Client: The target is a nucleotidyltransferase domain-containing protein from Phycisphaerales.

Target sequence: MGQRNNMLVINGVSFDLDAISSLCRRAGVVRAYLFGSILTDRFTPQSDVDILVETDADHRPGLLALGGLQMDLSELVGRTVHLSMLSGVPMEDRRRLLSGARVLDAA

Starting nanobody, numbered sequentially: EVQLVESGGGLVQAGGSLRLSCAASGSIEGAFMSGWYRQAPGKQRVVVASIFTSGGPLYSNSVKGRFTISRDNAKNTVYLQMNSLKPEDTAVYYCWLAARGGGSYWGQGTQVTVSS

Modelled complex:
């Protein structure tokens, strides 16, 4: 395995970007981002991890697939993950939200 | 489904204050982000302020320092405190809410008129 360390560590939480990318792709998520307290000094050992997801308009996952992804990511990350879909956010707010977010891409 | 009900608009003199409220009726399980847009006469609807469950508020530059967005999670209500109002703040103000599952909901708007 041509090993590059594709592990992101933020506030003491490890994110295996290859594993995250694989889980997201299987669920129909084209991009995922960290947002919220994980990116701030207010994050604690008891804090949940907020992940924002972007889906293909033509292949939107159902609620069961998203719930499964949320559980799989929580297991992978080792703490509770809450998924939120970007599609509900108005376009001007997407730009502002994403400017403070951290992408979880393996590429 | 979610219905949003705005209140608190009205006529006020420049320099005055108003507090807008946006109450969600029905189930809003998984709401993660909400905010306010406004539409002045003859203009496009533009962002005013937004807030999300685990983060601080975001403001447009034109209202920063004068407006404050806040949220009462127990009542599923979002507020916009508007201080030092200017005639340029005259608009219909719209509340919106984004659900975690991808739903987007908008209120019907409340008129704010600031007289000089």
């Amino acid at each position: 395995m041509g090993q590059r360390n594709n592990m992101l560590v933020i506030n003491g939480v490890s994110f295996d970007l290859d594993a995250i990318s694989s889980l997201c792709r299987r669920a129909g998520v084209v991009r995922a981002y960290l947002f919220g307290s994980i990116l701030t000094d207010r994050f604690t050992p008891q804090s949940d991890v907020d992940i924002l997801v972007e889906t293909d308009a033509d292949h939107r996952p159902g609620l069961l697939a998203l719930g499964g992804l949320q559980m799989d990511l929580s297991e992978l990350v080792g703490r509770t993950v809450h998924l939120s879909m970007l599609s509900g956010v108005p376009m001007e707010d997407r730009r502002r939200l994403l400017s403070g977010a951290r992408v979880l891409d393996a590429a | 489904e979610v219905q949003l009900v705005e209140s608190g608009g009205g006529l006020v003199q420049a320099g005055g204050s108003l507090r807008l409220s946006c109450a969600a009726s029905g189930s809003i399980e998984g709401a993660f982000m909400s905010g306010w847009y406004r539409q002045a006469p003859g203009k496009q609807r533009v962002v005013v302020a937004s807030i999300f469950t685990s983060g601080g508020p975001l403001y447009s530059n034109s209202v920063k320092g004068r407006f404050t967005i806040s949220r009462d999670n127990a009542k599923n209500t979002v507020y916009l405190q508007m201080n030092s109002l200017k005639p340029e703040d005259t608009a219909v103000y719209y509340c919106w809410l984004a659900a975690r599952g991808g739903g987007s909901y908008w209120g019907q708007g409340t008129q704010v008129t600031v007289s000089s």

Consultant: All structures and binding outcomes here come from computation, not measurement.

Client: The first step is S50->A + A98->R. What happens?

Consultant: Predicted affinity decreases sharply. In the starting design, S50 in CDR2 hydrogen-bonds to target D93, and A98 in CDR3 rests against target G88 and V89. The variant has no reliable pose. Alanine cannot make that bond and arginine may be too bulky, but either could be responsible.

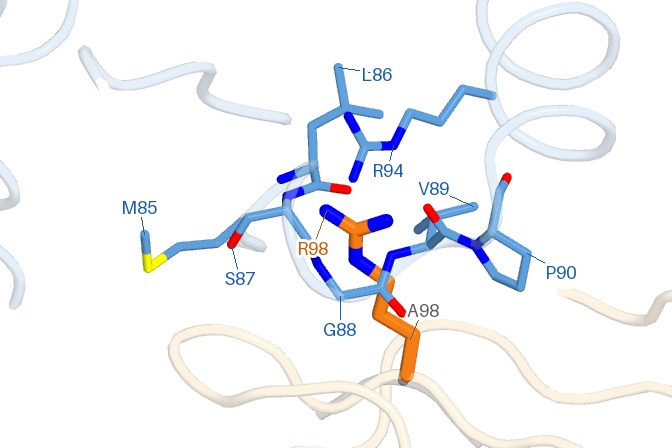
A98->R overlaid on the baseline pose near target G88, V89 and P90, with the old side chain gray, the new one orange and target residues blue. Here and below, any dashes link polar atoms that lie close in one sampled model; the text goes by what most predictions agree on, which may be fewer bonds.

Client: And F32->G + A98->K?

Consultant: It scores far below the start, again without a dependable pose. F32 in CDR1 lies against target F35, L52, S84 and V89, a mostly hydrophobic patch. Glycine removes the ring, while lysine puts a long, charged chain where a methyl group sat.

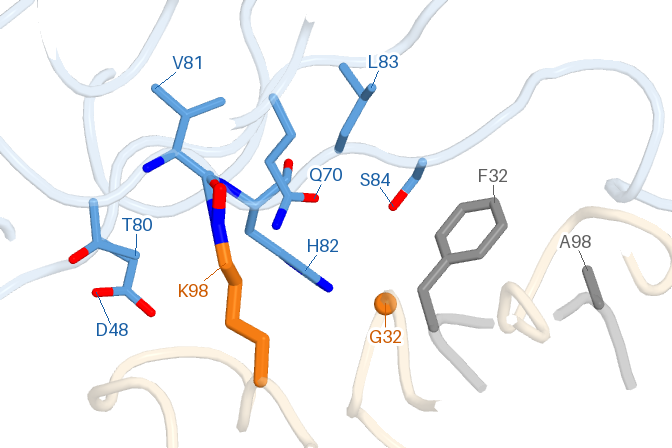
F32->G + A98->K, shown with target D48, H82, L83 and S84.

Client: What about L58->F + G102->Y?

Consultant: Computed binding goes up, and this pair becomes the baseline. In CDR3, G102 only grazed the target, whereas Y102 reaches target R60, L63, L66 and M85 and hydrogen-bonds to the backbone of P61. Binder G101 gains backbone hydrogen bonds with target L83 and M85, and binder R100 a hydrogen bond to H82, though a little packing is lost elsewhere. In CDR2, F58 meets target R96 as leucine did. The contacts suggest that tyrosine helps by covering a hydrophobic surface, but neither mutation is tested alone.

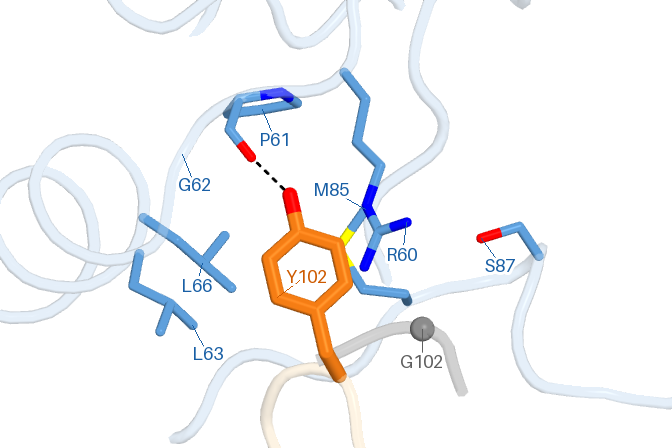
G102->Y among target R60, P61, L63, L66 and M85.

Client: How does M33->Y + S54->W fare?

Consultant: Predicted affinity decreases. In CDR1, M33 touches target D93; tyrosine adds a hydrogen bond to it and reaches V89 and L97. In CDR2, S54 has a backbone hydrogen bond to target R42, which tryptophan trades for packing against G36, S37 and R42. The broader contact brings no benefit, and the reason is unclear.

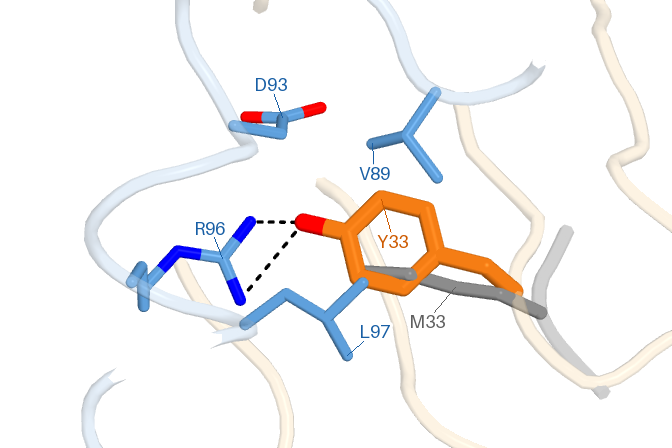
M33->Y beside target V89, D93, R96 and L97.

Client: What does F32->L + M33->S do?

Consultant: Computed binding goes down steeply, and no pose can be trusted. The baseline's F32 covers target F35, S84, V89 and L97, with M33 against target D93. Both replacements are smaller, so CDR1 may no longer fill that space, even though leucine is hydrophobic.

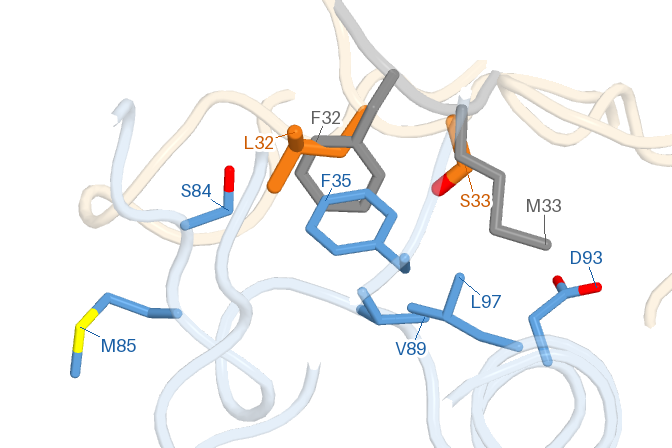
F32->L + M33->S overlaid on the baseline pose near target F35, V89, D93 and L97.

Client: And F32->K + R100->Y?

Consultant: The pair is predicted to be strongly deleterious. K32 leaves the hydrophobic patch for target H82. R100 had a salt bridge with target D50 and a hydrogen bond to H82, but neutral Y100 finds no stable partner. The nanobody shifts, and its M33 and W96 lose contact with target D93.

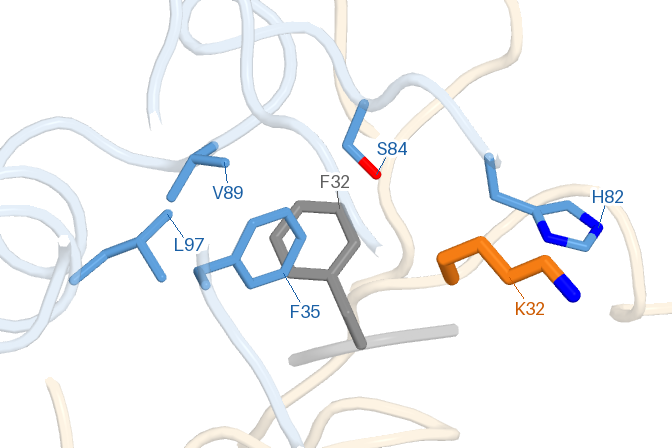
F32->K with target F35, H82, S84, V89 and L97.

Client: What about A98->G + R100->V?

Consultant: It scores far below the baseline, with its placement uncertain. A98 now only brushes target G88 and V89, so glycine loses little contact, though it may loosen CDR3. Valine can neither pair with target D50 nor hydrogen-bond to H82 as arginine does, which is a plausible cost.

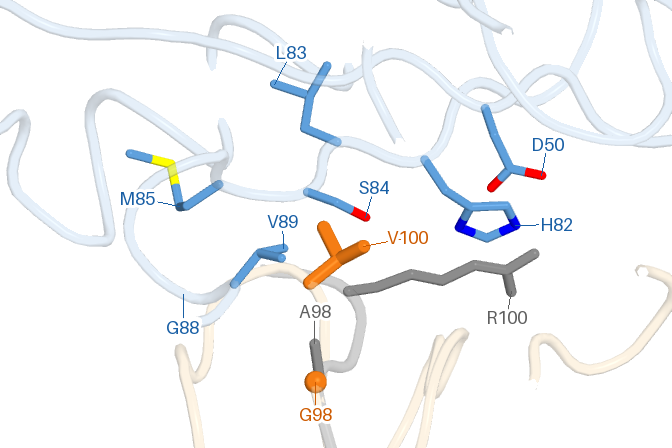
R100->V + A98->G overlaid on the baseline pose near target D50, H82, G88 and V89.

Client: How about F32->R + F58->L?

Consultant: There is a large decrease in predicted affinity. R32 forms salt bridges with target D48 and D50 and touches H82, but abandons the phenylalanine's patch. L58 hardly reaches target R96. The pose moves, and framework V47 loses its packing and backbone hydrogen bond with target E92. New salt bridges apparently cannot make up for all that.

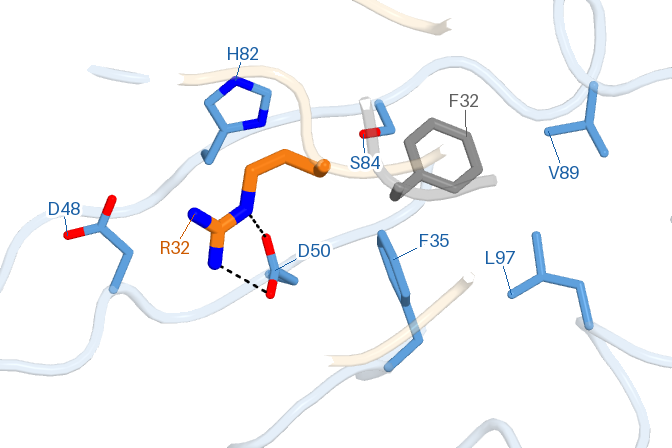
F32->R with target F35, D48, D50, H82 and V89.

Client: What happens with F32->W + G101->T?

Consultant: Computed binding goes down. W32 keeps the phenylalanine's contacts and adds target L52. T101 touches target L63 but lacks glycine's backbone hydrogen bonds to L83 and M85. Binder R100 also loses its hydrogen bond to target H82, and binder W96 its contact with D93. A branched side chain may disturb the backbone pairing, although the larger ring could contribute too.

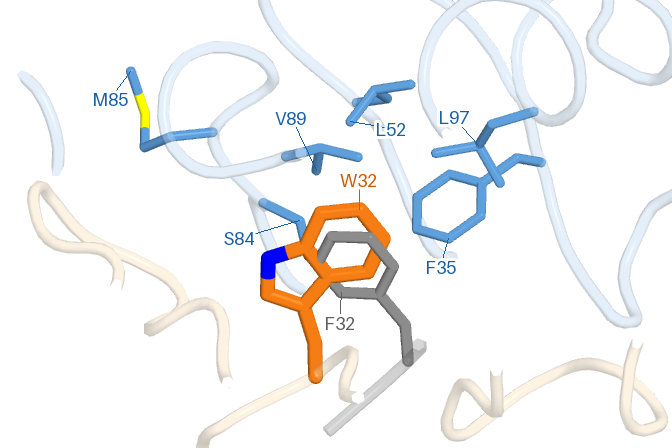
F32->W against target F35, L52, S84, V89 and L97.

Client: And F32->G + Y102->F?

Consultant: This scores well below the baseline, by a wide margin. G32 makes no lasting contact, and binder M33 leaves target D93 for the vacated F35, V89 and L97. F102 still lies on target L63, L66 and M85 and adds L83, but loses R60 and, lacking a hydroxyl, the bond to P61. Methionine seems a poor stand-in for the ring, though the hydroxyl may matter as well.

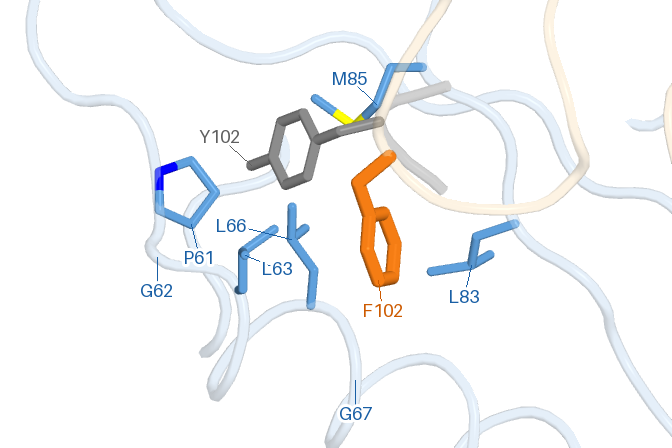
Y102->F near target P61, L63, L66, L83 and M85.

Client: What does W96->K + G101->I give?

Consultant: Predicted affinity decreases greatly, and the complex has no well-defined pose. In CDR3, W96 presents a broad ring to target P90 and D93, which lysine cannot mimic despite a charge that might suit the aspartate. Isoleucine, branched like threonine, may obstruct the backbone pairing of G101 with target L83 and M85.

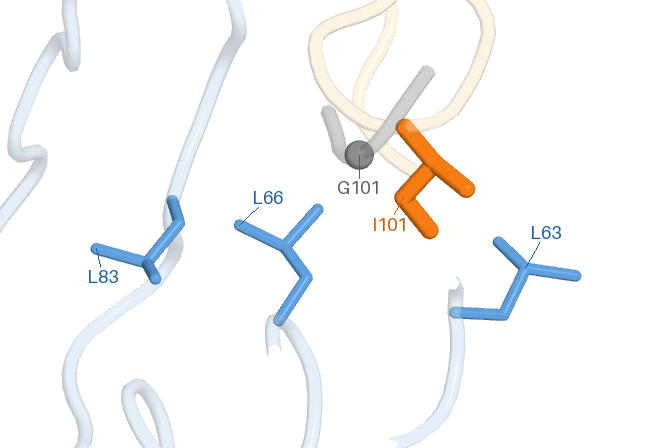
G101->I overlaid on the baseline pose near target L63, L66 and L83.

Client: How does S50->T + Y102->I do?

Consultant: It is predicted to be highly deleterious, with no credible pose to inspect. Threonine keeps a hydroxyl, but its methyl might crowd the bond to target D93. Isoleucine is hydrophobic, yet lacks tyrosine's reach and its hydrogen bond to target P61.

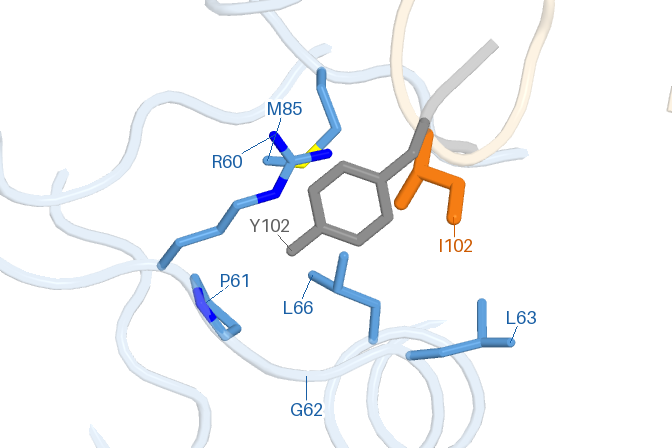
Y102->I with target R60, P61, L63, L66 and M85.

Client: What about F58->V + A98->V?

Consultant: Computed binding goes down a long way, and the pose is unresolved. Valine offers target R96 much less surface than F58 does. At binder position 98 it adds bulk beside target G88 and V89, where there may be little room.

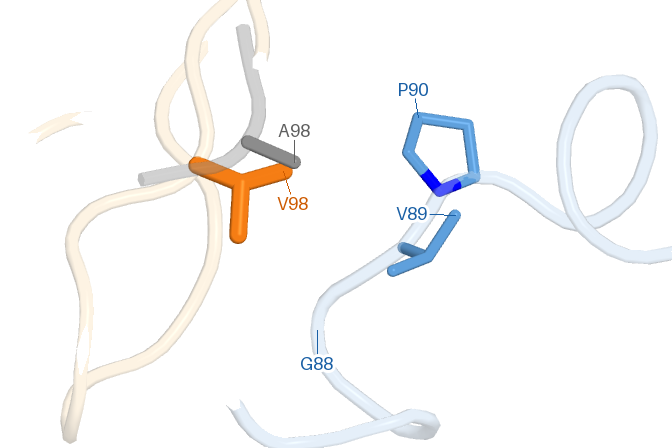
A98->V beside target G88, V89 and P90.

Client: And T53->S + F58->I?

Consultant: The variant scores far below the baseline. Neither threonine nor serine at CDR2 position 53 holds a contact, and I58 still lies against target R96, so the contacts leave the drop unexplained. A flat aromatic ring may suit arginine better than a branched chain, or T53 may support the loop's shape.

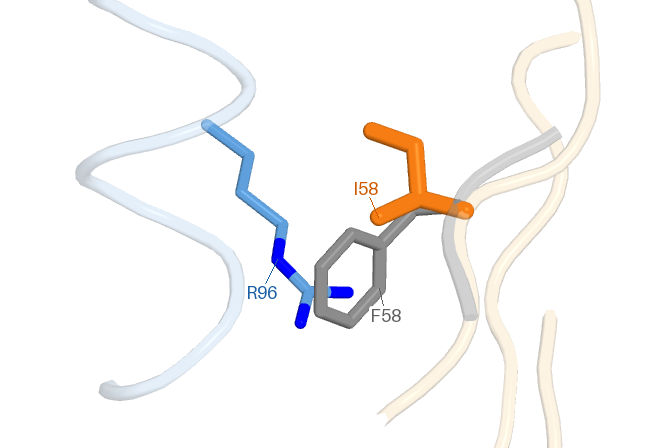
F58->I next to target R96.

Client: What comes of R100->H + Y102->F?

Consultant: Predicted affinity decreases substantially. H100 stays against target H82 and hydrogen-bonds to the backbone of L83, but the salt bridge with target D50 and the bond to H82 are gone. F102 loses tyrosine's packing and hydrogen bond, merely skimming target M85, and binder G101 loses its backbone bond to M85. These CDR3 neighbors may hold one another in place.

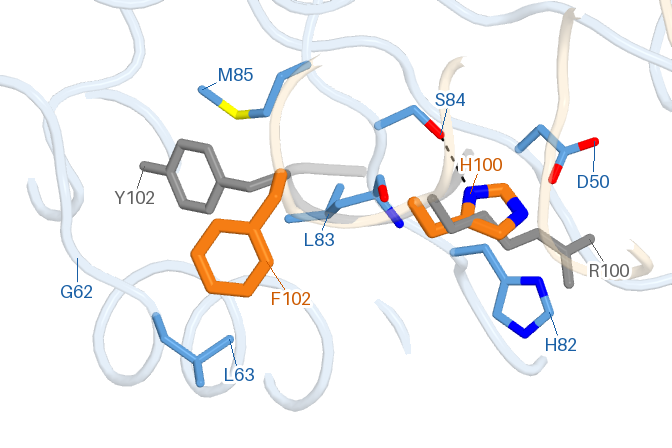
R100->H + Y102->F with target D50, L63, H82, L83 and M85.

Client: How about S50->E + F58->H?

Consultant: That pair is predicted to be very deleterious and yields no convincing pose. Glutamate replaces serine's hydrogen bond to target D93 with likely charge repulsion. Histidine offers target R96 a smaller, more polar ring than phenylalanine.

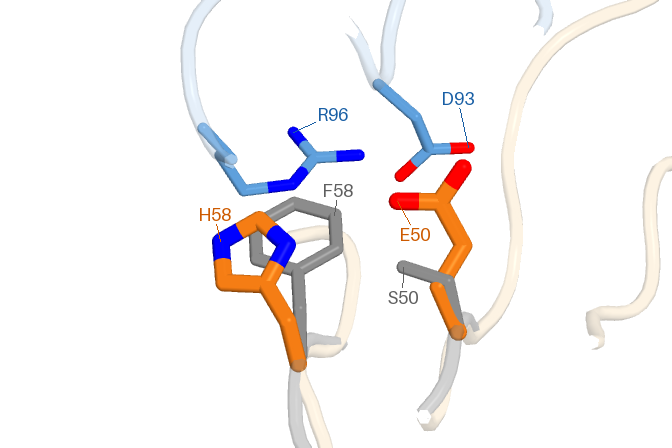
S50->E + F58->H overlaid on the baseline pose near target D93 and R96.

Client: And Y102->P + S104->V?

Consultant: Computed binding goes down heavily, with no reliable placement. Proline gives up the ring that covers target L63, L66 and M85, and it constrains the CDR3 backbone. Farther along that loop, S104 touches target G88 and hydrogen-bonds to its backbone, a bond valine's side chain cannot make.

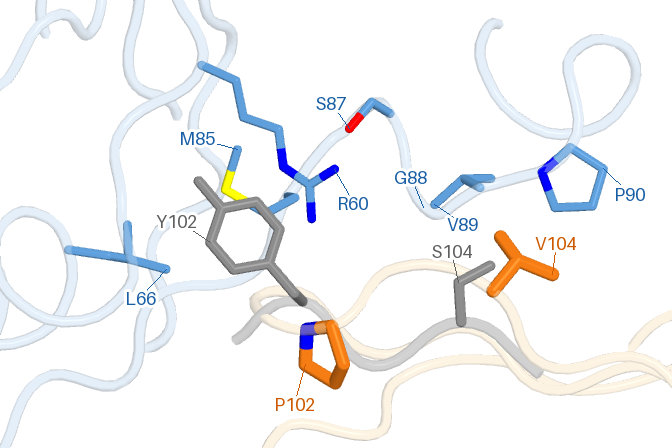
Y102->P + S104->V overlaid on the baseline pose near target R60, L66, M85 and G88.

Client: What does S50->D + A99->E do?

Consultant: It scores far below the baseline, and its pose is uncertain. Aspartate, like glutamate, would face target D93 with a like charge instead of serine's hydroxyl. A99 in CDR3 makes only glancing contact with target S84, so glutamate there adds bulk and charge with no obvious partner.

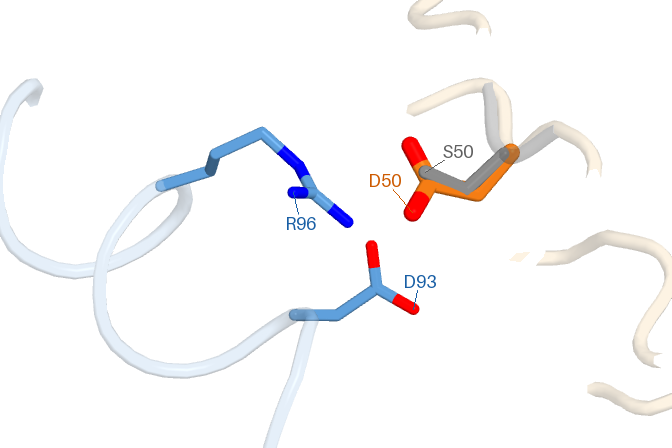
S50->D overlaid on the baseline pose near target D93 and R96.

Client: What about S54->D + S104->N?

Consultant: Predicted affinity increases, and both mutations join the baseline. D54 loses serine's backbone hydrogen bond to target R42 and only lightly touches G36, S37 and R42. N104 stays against target G88 without serine's hydrogen bond. These contacts do not account for the gain. Attraction between aspartate and the nearby arginine is possible, but no salt bridge appears, and neither mutation is isolated.

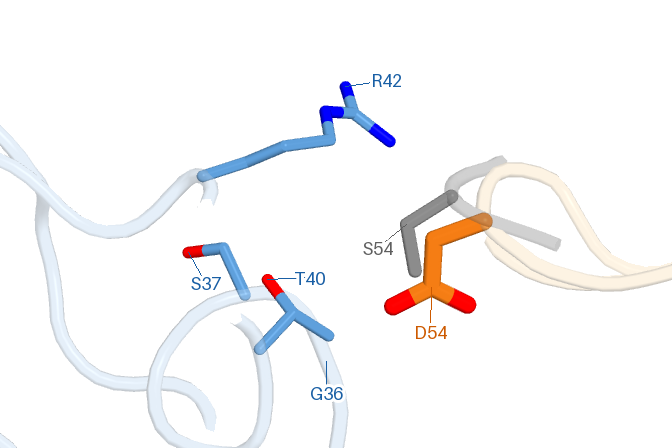
S54->D near target G36, S37, T40 and R42.

Client: Which design is best overall?

Consultant: The one carrying S54->D + L58->F + G102->Y + S104->N. It scores far above the start, and its interface is predicted with confidence.

Its sequence is: EVQLVESGGGLVQAGGSLRLSCAASGSIEGAFMSGWYRQAPGKQRVVVASIFTDGGPFYSNSVKGRFTISRDNAKNTVYLQMNSLKPEDTAVYYCWLAARGYGNYWGQGTQVTVSS

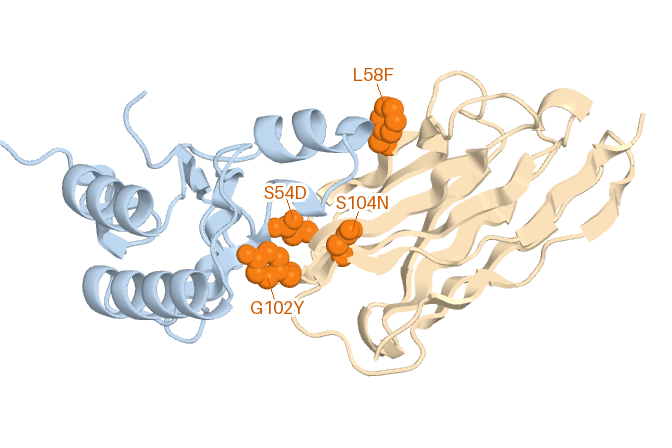
The whole final complex, with the target pale blue, the binder pale orange and side chains that differ from the start as orange spheres.

Client: So what does this target want from a binder?

Consultant: Every step changes a pair of residues, so preferences at single positions are inferences. The predictions favor aromatic side chains at binder F32, over target F35, V89 and L97, and at F58, against target R96. In CDR3 they favor R100 for its salt bridge with target D50, G101 for backbone pairing with L83 and M85, and Y102 for covering L63, L66 and M85 while hydrogen-bonding to P61.

Around target P90, E92 and D93, the best design keeps small, polar S50 along with M33, W96 and framework Y37, V47 and W106. It also retains alanine at 98 and has polar D54 and N104, whose roles are less clear.

The predictions argue against shrinking or charging binder position 32, placing acids at 50, adding bulk at 98, branching at 58 or 101, and replacing R100 or Y102. Extra contacts are not expected to help when they displace the ones that hold this pose.